Side-chain changes in a minibinder against an archaeal Sm domain protein

The starting design was a 79-residue minibinder that lay with its first strand paired against a strand of the target, an Sm domain-containing protein from Desulfurococcaceae. All structures here were computed, and each outcome reflects a predicted interface rather than a measured affinity.

Target sequence: MEKRENQREVRLQDLDSELLNKEVEVVLKSGGVLRGRVVSTSSYWLKLELGNKYIYINKPHIVYIRPLETHMSTPRRGVSR

Starting binder sequence: MTKVEVYEKIMEKIQEYADEEDLDFNIVMAIEEDEDDKVVRVEASGSEELKEYVKKLAEEYGEDGEEFLEAFLEAFKKQ

Binder residues I27, M29 and I31 made backbone hydrogen bonds with target N58, Y56 and Y54, respectively. Alongside this pairing, the binder's first helix brought E8 and M11 against target Y56, M11 also against W45, and Q15 against Y44. Binder N26 rested on target H61, while the loop after the first strand reached target N52 and Y54. Every edit below was made to the binder, and each trial was built on and compared with the running best.

In trial 1, E16K+R41E was predicted to strengthen binding greatly. Binder E16, in the first helix, had made no stable contact, whereas K16 grazed target Y44. Position 41, on the second strand, stayed clear of the target with either residue. Elsewhere, binder E33 came to rest on target N52, and binder V28 left target L28. Lysine can lay its methylene chain along an aromatic ring, but so light a touch hardly explains the gain, and neither charge reversal was tested alone. This variant became the running best.

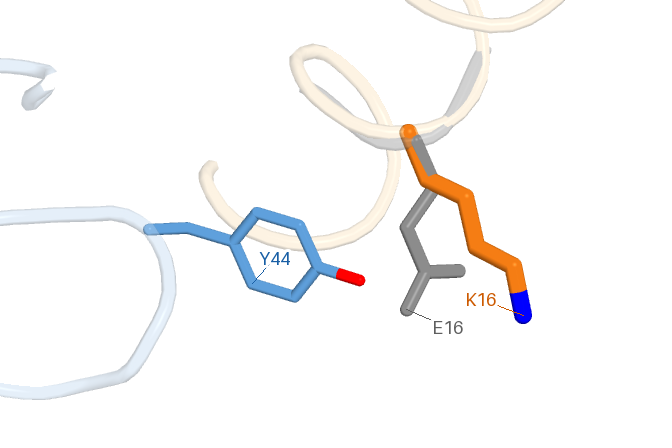
E16K is shown near target Y44, with the old binder laid onto the new pose, the old side chain gray, the new one orange and target residues blue. In every panel, a dashed line is a polar contact in that particular model; the text follows the consensus of the predictions, so the two can differ.

Trial 2 introduced I27V+E41L, and computed binding went down. On the first strand, V27 still lay against target N58, as isoleucine had, and made a backbone hydrogen bond to it. L41 remained away from the target. Binder E43 gained a hydrogen bond to target S30, but binder M11 lost its packing on target Y56. That lost packing may have mattered, although it could not be traced to either edit.

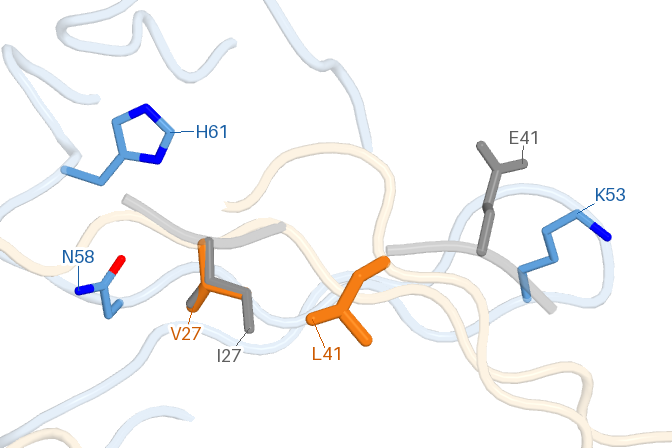
I27V+E41L is shown with target K53, N58 and H61.

With D19E+F25Y, the binder of trial 3 was predicted to bind much worse. D19, in the first helix, had brushed target Y44, and E19 had no lasting contact. At the start of the first strand, F25 had packed against target N58, whereas Y25 hydrogen-bonded to it instead. Binder E33 also drew away from target N52 and E49. Trading nonpolar packing for a polar bond may have been unprofitable, since such a bond must compete with water.

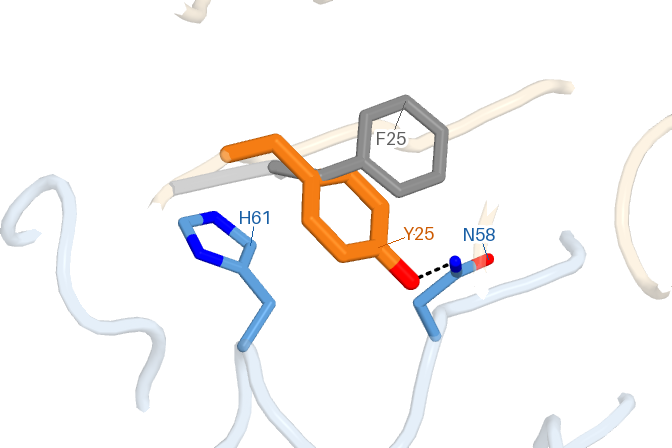
F25Y is shown beside target N58 and H61.

E8Q+M29E, in trial 4, weakened predicted binding sharply. The variant had no reliable pose, so only its former contacts could be interpreted. Binder E8 had lain against target W45 and Y56 and hydrogen-bonded to Y56, while M29 had both paired with the Y56 backbone and packed on that residue. The edits removed a charge from one side chain and put a charge in place of the other's hydrophobic surface, plausibly disturbing the packing around this tyrosine.

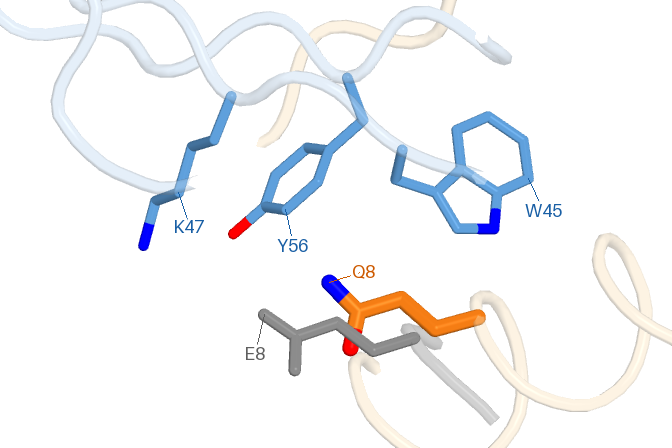
E8Q is shown with target W45, K47 and Y56.

Trial 5 combined N26D+V28A+M29I+E41Q and was predicted to bind far worse. Again, the binder could not be placed with confidence. N26 had rested on target H61, V28 on target L34 and I57, and M29 on target Y56, while E41 had no contact. Alanine offers less hydrophobic surface than valine, and isoleucine is shorter and stiffer than methionine, so the strand may have fitted less well in several places.

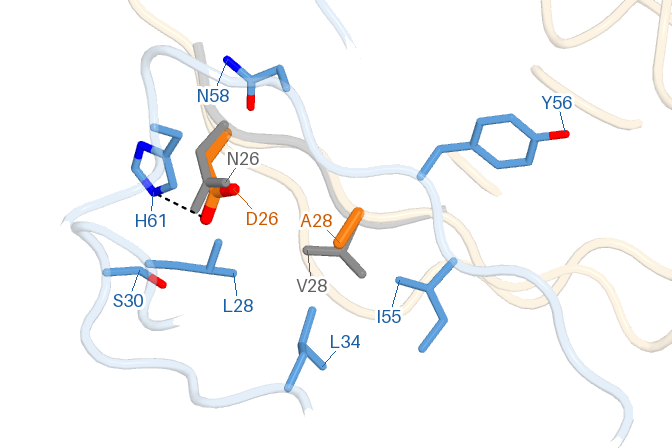
V28A+N26D is shown among target L28, L34, I55, Y56, N58 and H61.

The single edit V40D, in trial 6, left computed binding essentially unchanged. V40, on the second strand, had packed against target K53, and D40 kept that contact while adding a salt bridge. The attraction may have been offset by the cost of stripping water from the charges, or by aspartate's poor suitability for strands. Valine was retained.

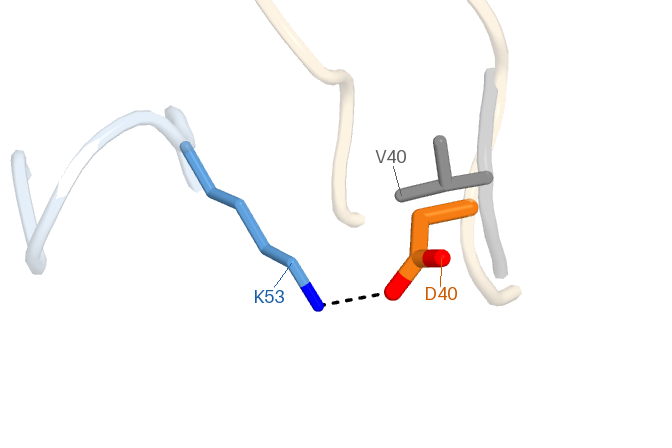
V40D is shown next to target K53.

In trial 7, E33P was predicted to strengthen binding. In the loop after the first strand, E33 had packed on target N52 and Y54 and hydrogen-bonded with both, but it had also sat near the negative charge of target E49. P33 kept only the packing on Y54, and binder I31 now packed there too. Relief of charge repulsion, perhaps with a stiffer loop, apparently outweighed the lost hydrogen bonds. The proline was carried into the running best.

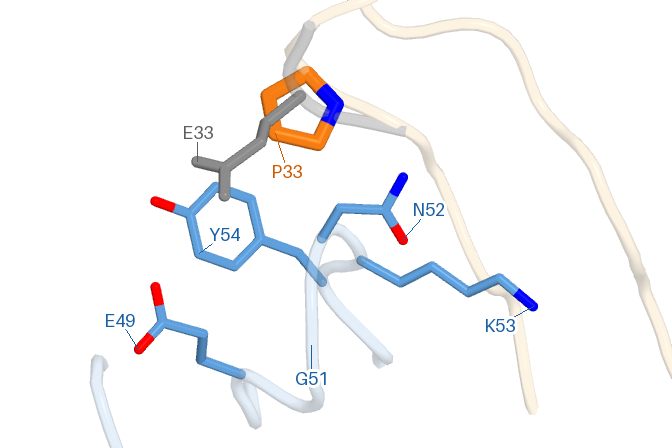
E33P is shown with target E49, N52, K53 and Y54.

Computed binding fell steeply in trial 8, with K16F+V28M+M29V+P33F. Binder K16 had by then settled against target Y44, which F16 only skimmed. M28 touched target I55 in place of L34 and I57. V29 kept the backbone pairing with target Y56 but no longer packed on it. F33 spread over target N52, K53 and Y54 and restored a backbone bond to N52, while binder I31 lost its packing on Y54. The broader loop contact seemingly could not offset the looser fit against the target's tyrosines.

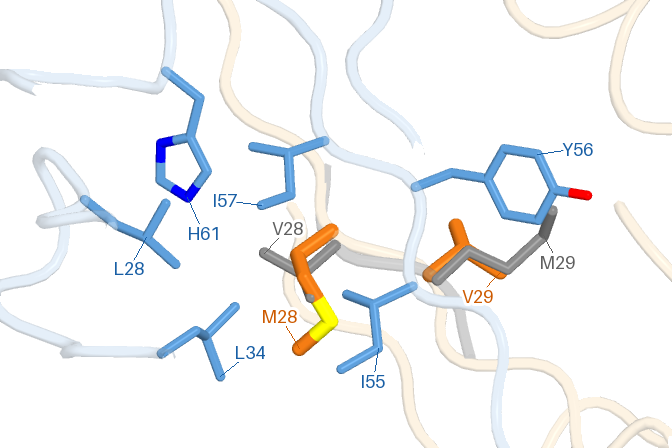
V28M+M29V is shown with target L28, L34, I55, Y56, I57 and H61.

Trial 9 made M11P+F25L+N26A+M29R, which was predicted to weaken binding severely. No dependable pose emerged. Binder M11 and M29 had both packed on target Y56, F25 on target N58, and N26 on target H61. Proline tends to break a helix, and arginine brought a charge to a position that had supplied nonpolar packing. Either could have done the damage, so little could be concluded about the other two edits.

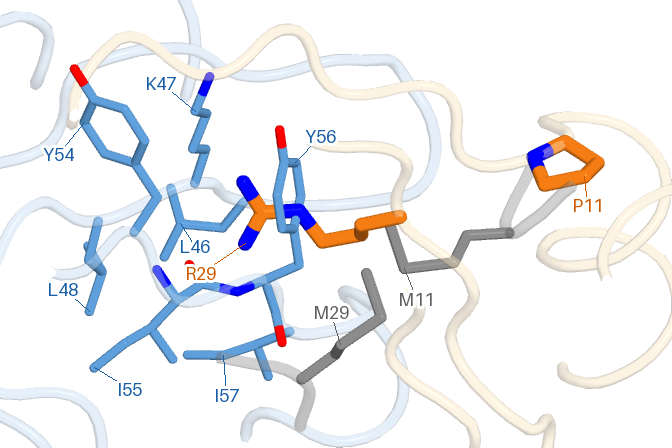
M29R+M11P is shown near target K47, Y54 and Y56, with the variant laid onto the earlier design's pose.

The variant of trial 10, E8A+K16W+A30G+P33D, was predicted to bind much worse. Its placement, too, was uncertain. Alanine could not reproduce the reach of binder E8, which had packed on target W45 and Y56, hydrogen-bonded to Y56 and formed a salt bridge with K47. Tryptophan added bulk where K16 had met target Y44. Glycine may have loosened the strand where A30 lightly touched target Y54 and I55, and D33 returned an acid to the loop that had lain near target E49.

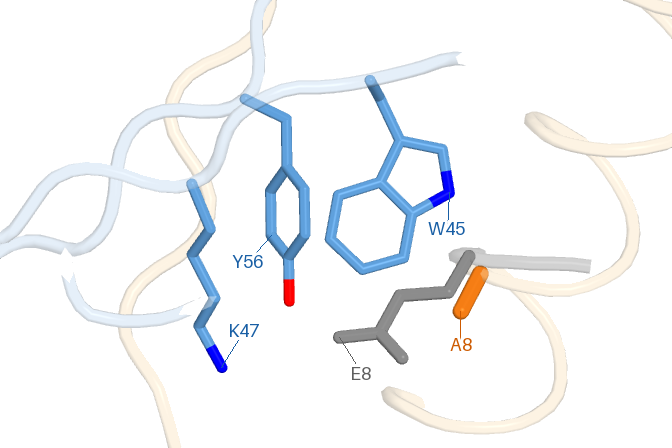
E8A is shown with target W45, K47 and Y56, the variant being laid onto the earlier design's pose.

For Q15L+K16Q+F25Y+V28R, in trial 11, computed binding went down a long way. Binder Q15 had packed on target Y44 and P60 and hydrogen-bonded to N58. L15 packed on Y44, W45 and N58 but could not make that bond, while Q16 stayed on Y44. Y25 touched target N58 and P60 without the backbone bond F25 had made to N58, and R28 moved from target L34 and I57 to I55. Binder M11 gained target W45, and binder I31 stopped packing on Y54. The lost bonds to N58 and a charge beside hydrophobic residues were both plausible causes.

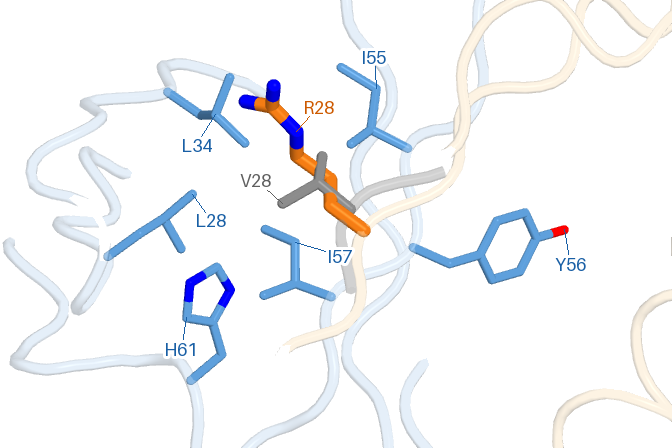
V28R is shown with target L28, L34, I55, Y56, I57 and H61.

I31V, in trial 12, made no appreciable difference to predicted binding. The shorter side chain gave up its packing on target Y54 and Y56, but the backbone pairing with Y54 survived. This suggested that the position contributed mainly through its backbone, which either strand-favoring residue could support. The running best kept isoleucine.

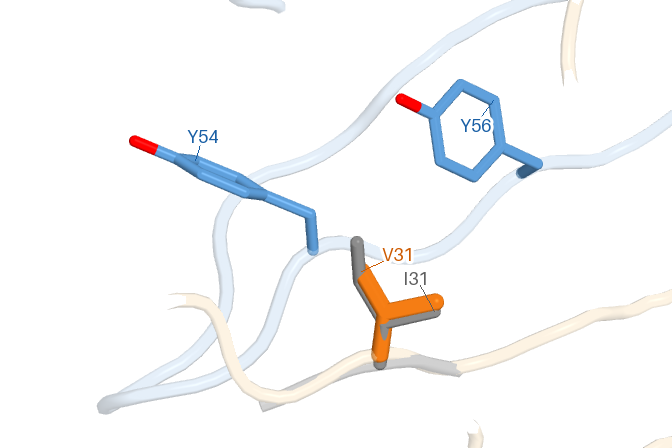
I31V is shown beside target Y54 and Y56.

Trial 13 tested Q15F alone, and the binder was predicted to bind far worse. Like leucine before it, F15 packed on target Y44, W45 and N58 while giving up the P60 contact and the hydrogen bond to N58. Binder V28 also left target I57, and binder I31 ceased to pack on target Y54. Both hydrophobic replacements thus pointed to a need for glutamine's polar tip, despite the aromatic surroundings.

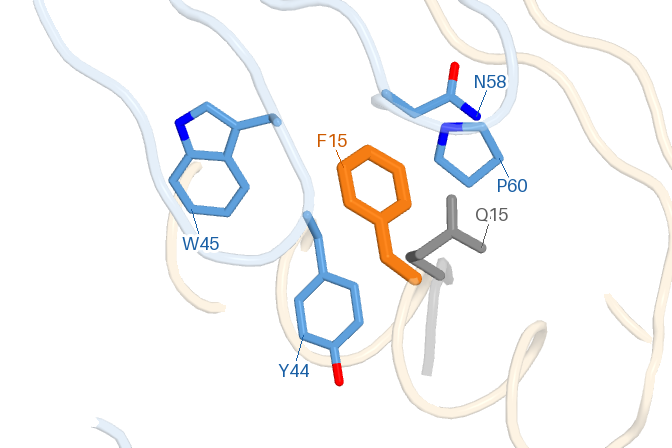
Q15F is shown with target Y44, W45, N58 and P60.

In trial 14, F25L+I27F+K51I+A71L raised computed binding. L25 and F27 preserved their predecessors' packing and backbone hydrogen bonds with target N58, while binder V28 lost contact with target L34 and I57. Positions 51 and 71, in the second and third helices, did not engage the target before or after. The contacts therefore did not explain the gain, which might have reflected a better fit around N58 or better packing within the binder. All four edits entered the running best.

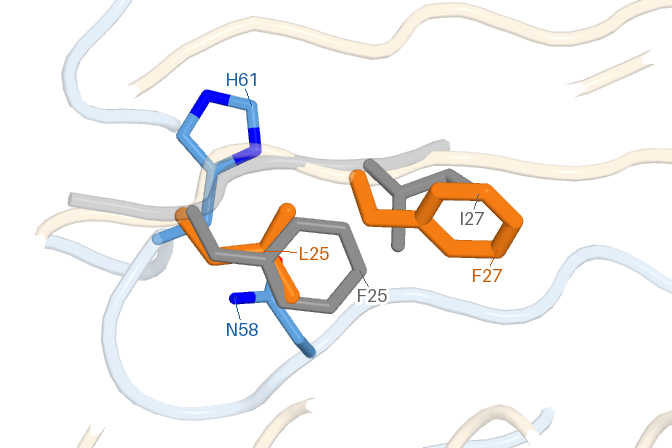
I27F+F25L is shown near target N58 and H61.

L25S+N26S+F27Y+A30F, in trial 15, was predicted to weaken binding. S25 kept the backbone bond to target N58 but lost leucine's packing, and S26 still touched target H61. Y27 maintained the strand pairing and added contact with target I57, while F30 reached target L34 and I55. Binder Q15 and V28 gained packing on target N58 and I57, respectively. However, binder M29 and I31 lost theirs on target Y56 and Y54, suggesting that the new contacts came at the expense of more useful ones.

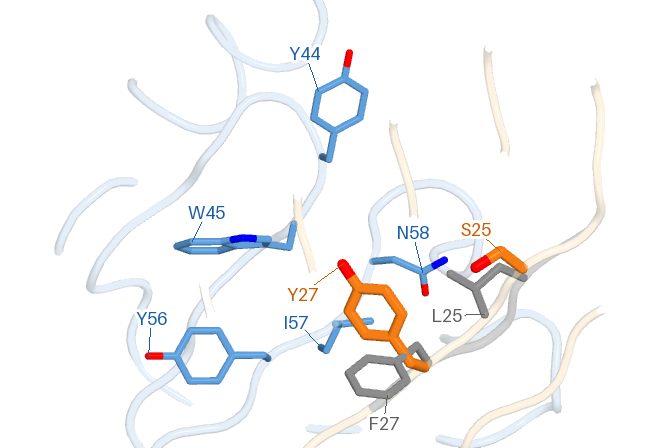
F27Y+L25S is shown with target Y44, W45, Y56, I57 and N58.

Trial 16 brought E12L+F27N+M29L+A30V, and computed binding dropped heavily. In the first helix, L12 lay on target Y44 as glutamate had, and on the strand V30 packed on target I55. N27, however, only grazed target N58 and H61, without phenylalanine's backbone bonds. L29 remained paired with target Y56 but shifted its packing to W45. Binder L25 also lost its hold on N58, and binder E8 its salt bridge with target K47. The strand appeared to have come loose at its N58 end.

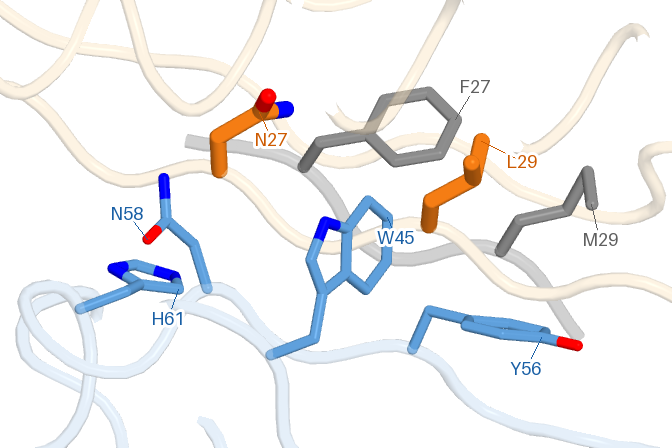
F27N+M29L is shown with target W45, Y56, N58 and H61.

The best design overall was that of trial 14, carrying E16K+F25L+I27F+E33P+R41E+K51I+A71L. It was predicted to bind far better than the start, with a confidently modelled interface.

Final binder sequence: MTKVEVYEKIMEKIQKYADEEDLDLNFVMAIEPDEDDKVVEVEASGSEELIEYVKKLAEEYGEDGEEFLELFLEAFKKQ

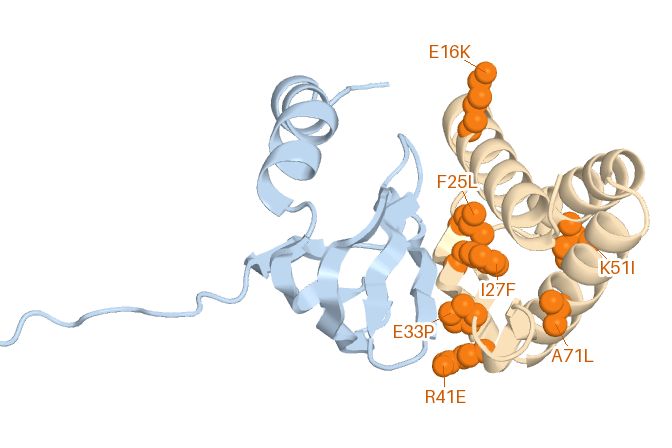
The whole final complex is shown with the target pale blue, the binder pale orange and the side chains that differ from the start as orange spheres.

For this target, the predictions favored a strand paired through binder positions 27, 29 and 31 with target N58, Y56 and Y54. They favored hydrophobic residues at 25 and 27 against N58, and methionine at 29 against Y56, although these positions were only ever changed alongside others. Position 31 accepted isoleucine or valine. On the binder's first helix, the preferred arrangement had glutamate at 8 meeting target W45, K47 and Y56, methionine at 11 on Y56, and glutamine at 15 bonding to N58, with E12 and K16 lying on Y44. In the loop, proline at 33 was favored against target Y54.

The clearest things to avoid were a large hydrophobic residue at binder position 15 and an acid at 33, near target E49. Variants that replaced E8 or M29, or put tyrosine at 25, were also consistently predicted to bind worse, though always in combination with other edits. A salt bridge to target K53 brought no computed benefit, and extra contacts elsewhere were no substitute for keeping the strand pairing and the interactions with target Y56 and N58.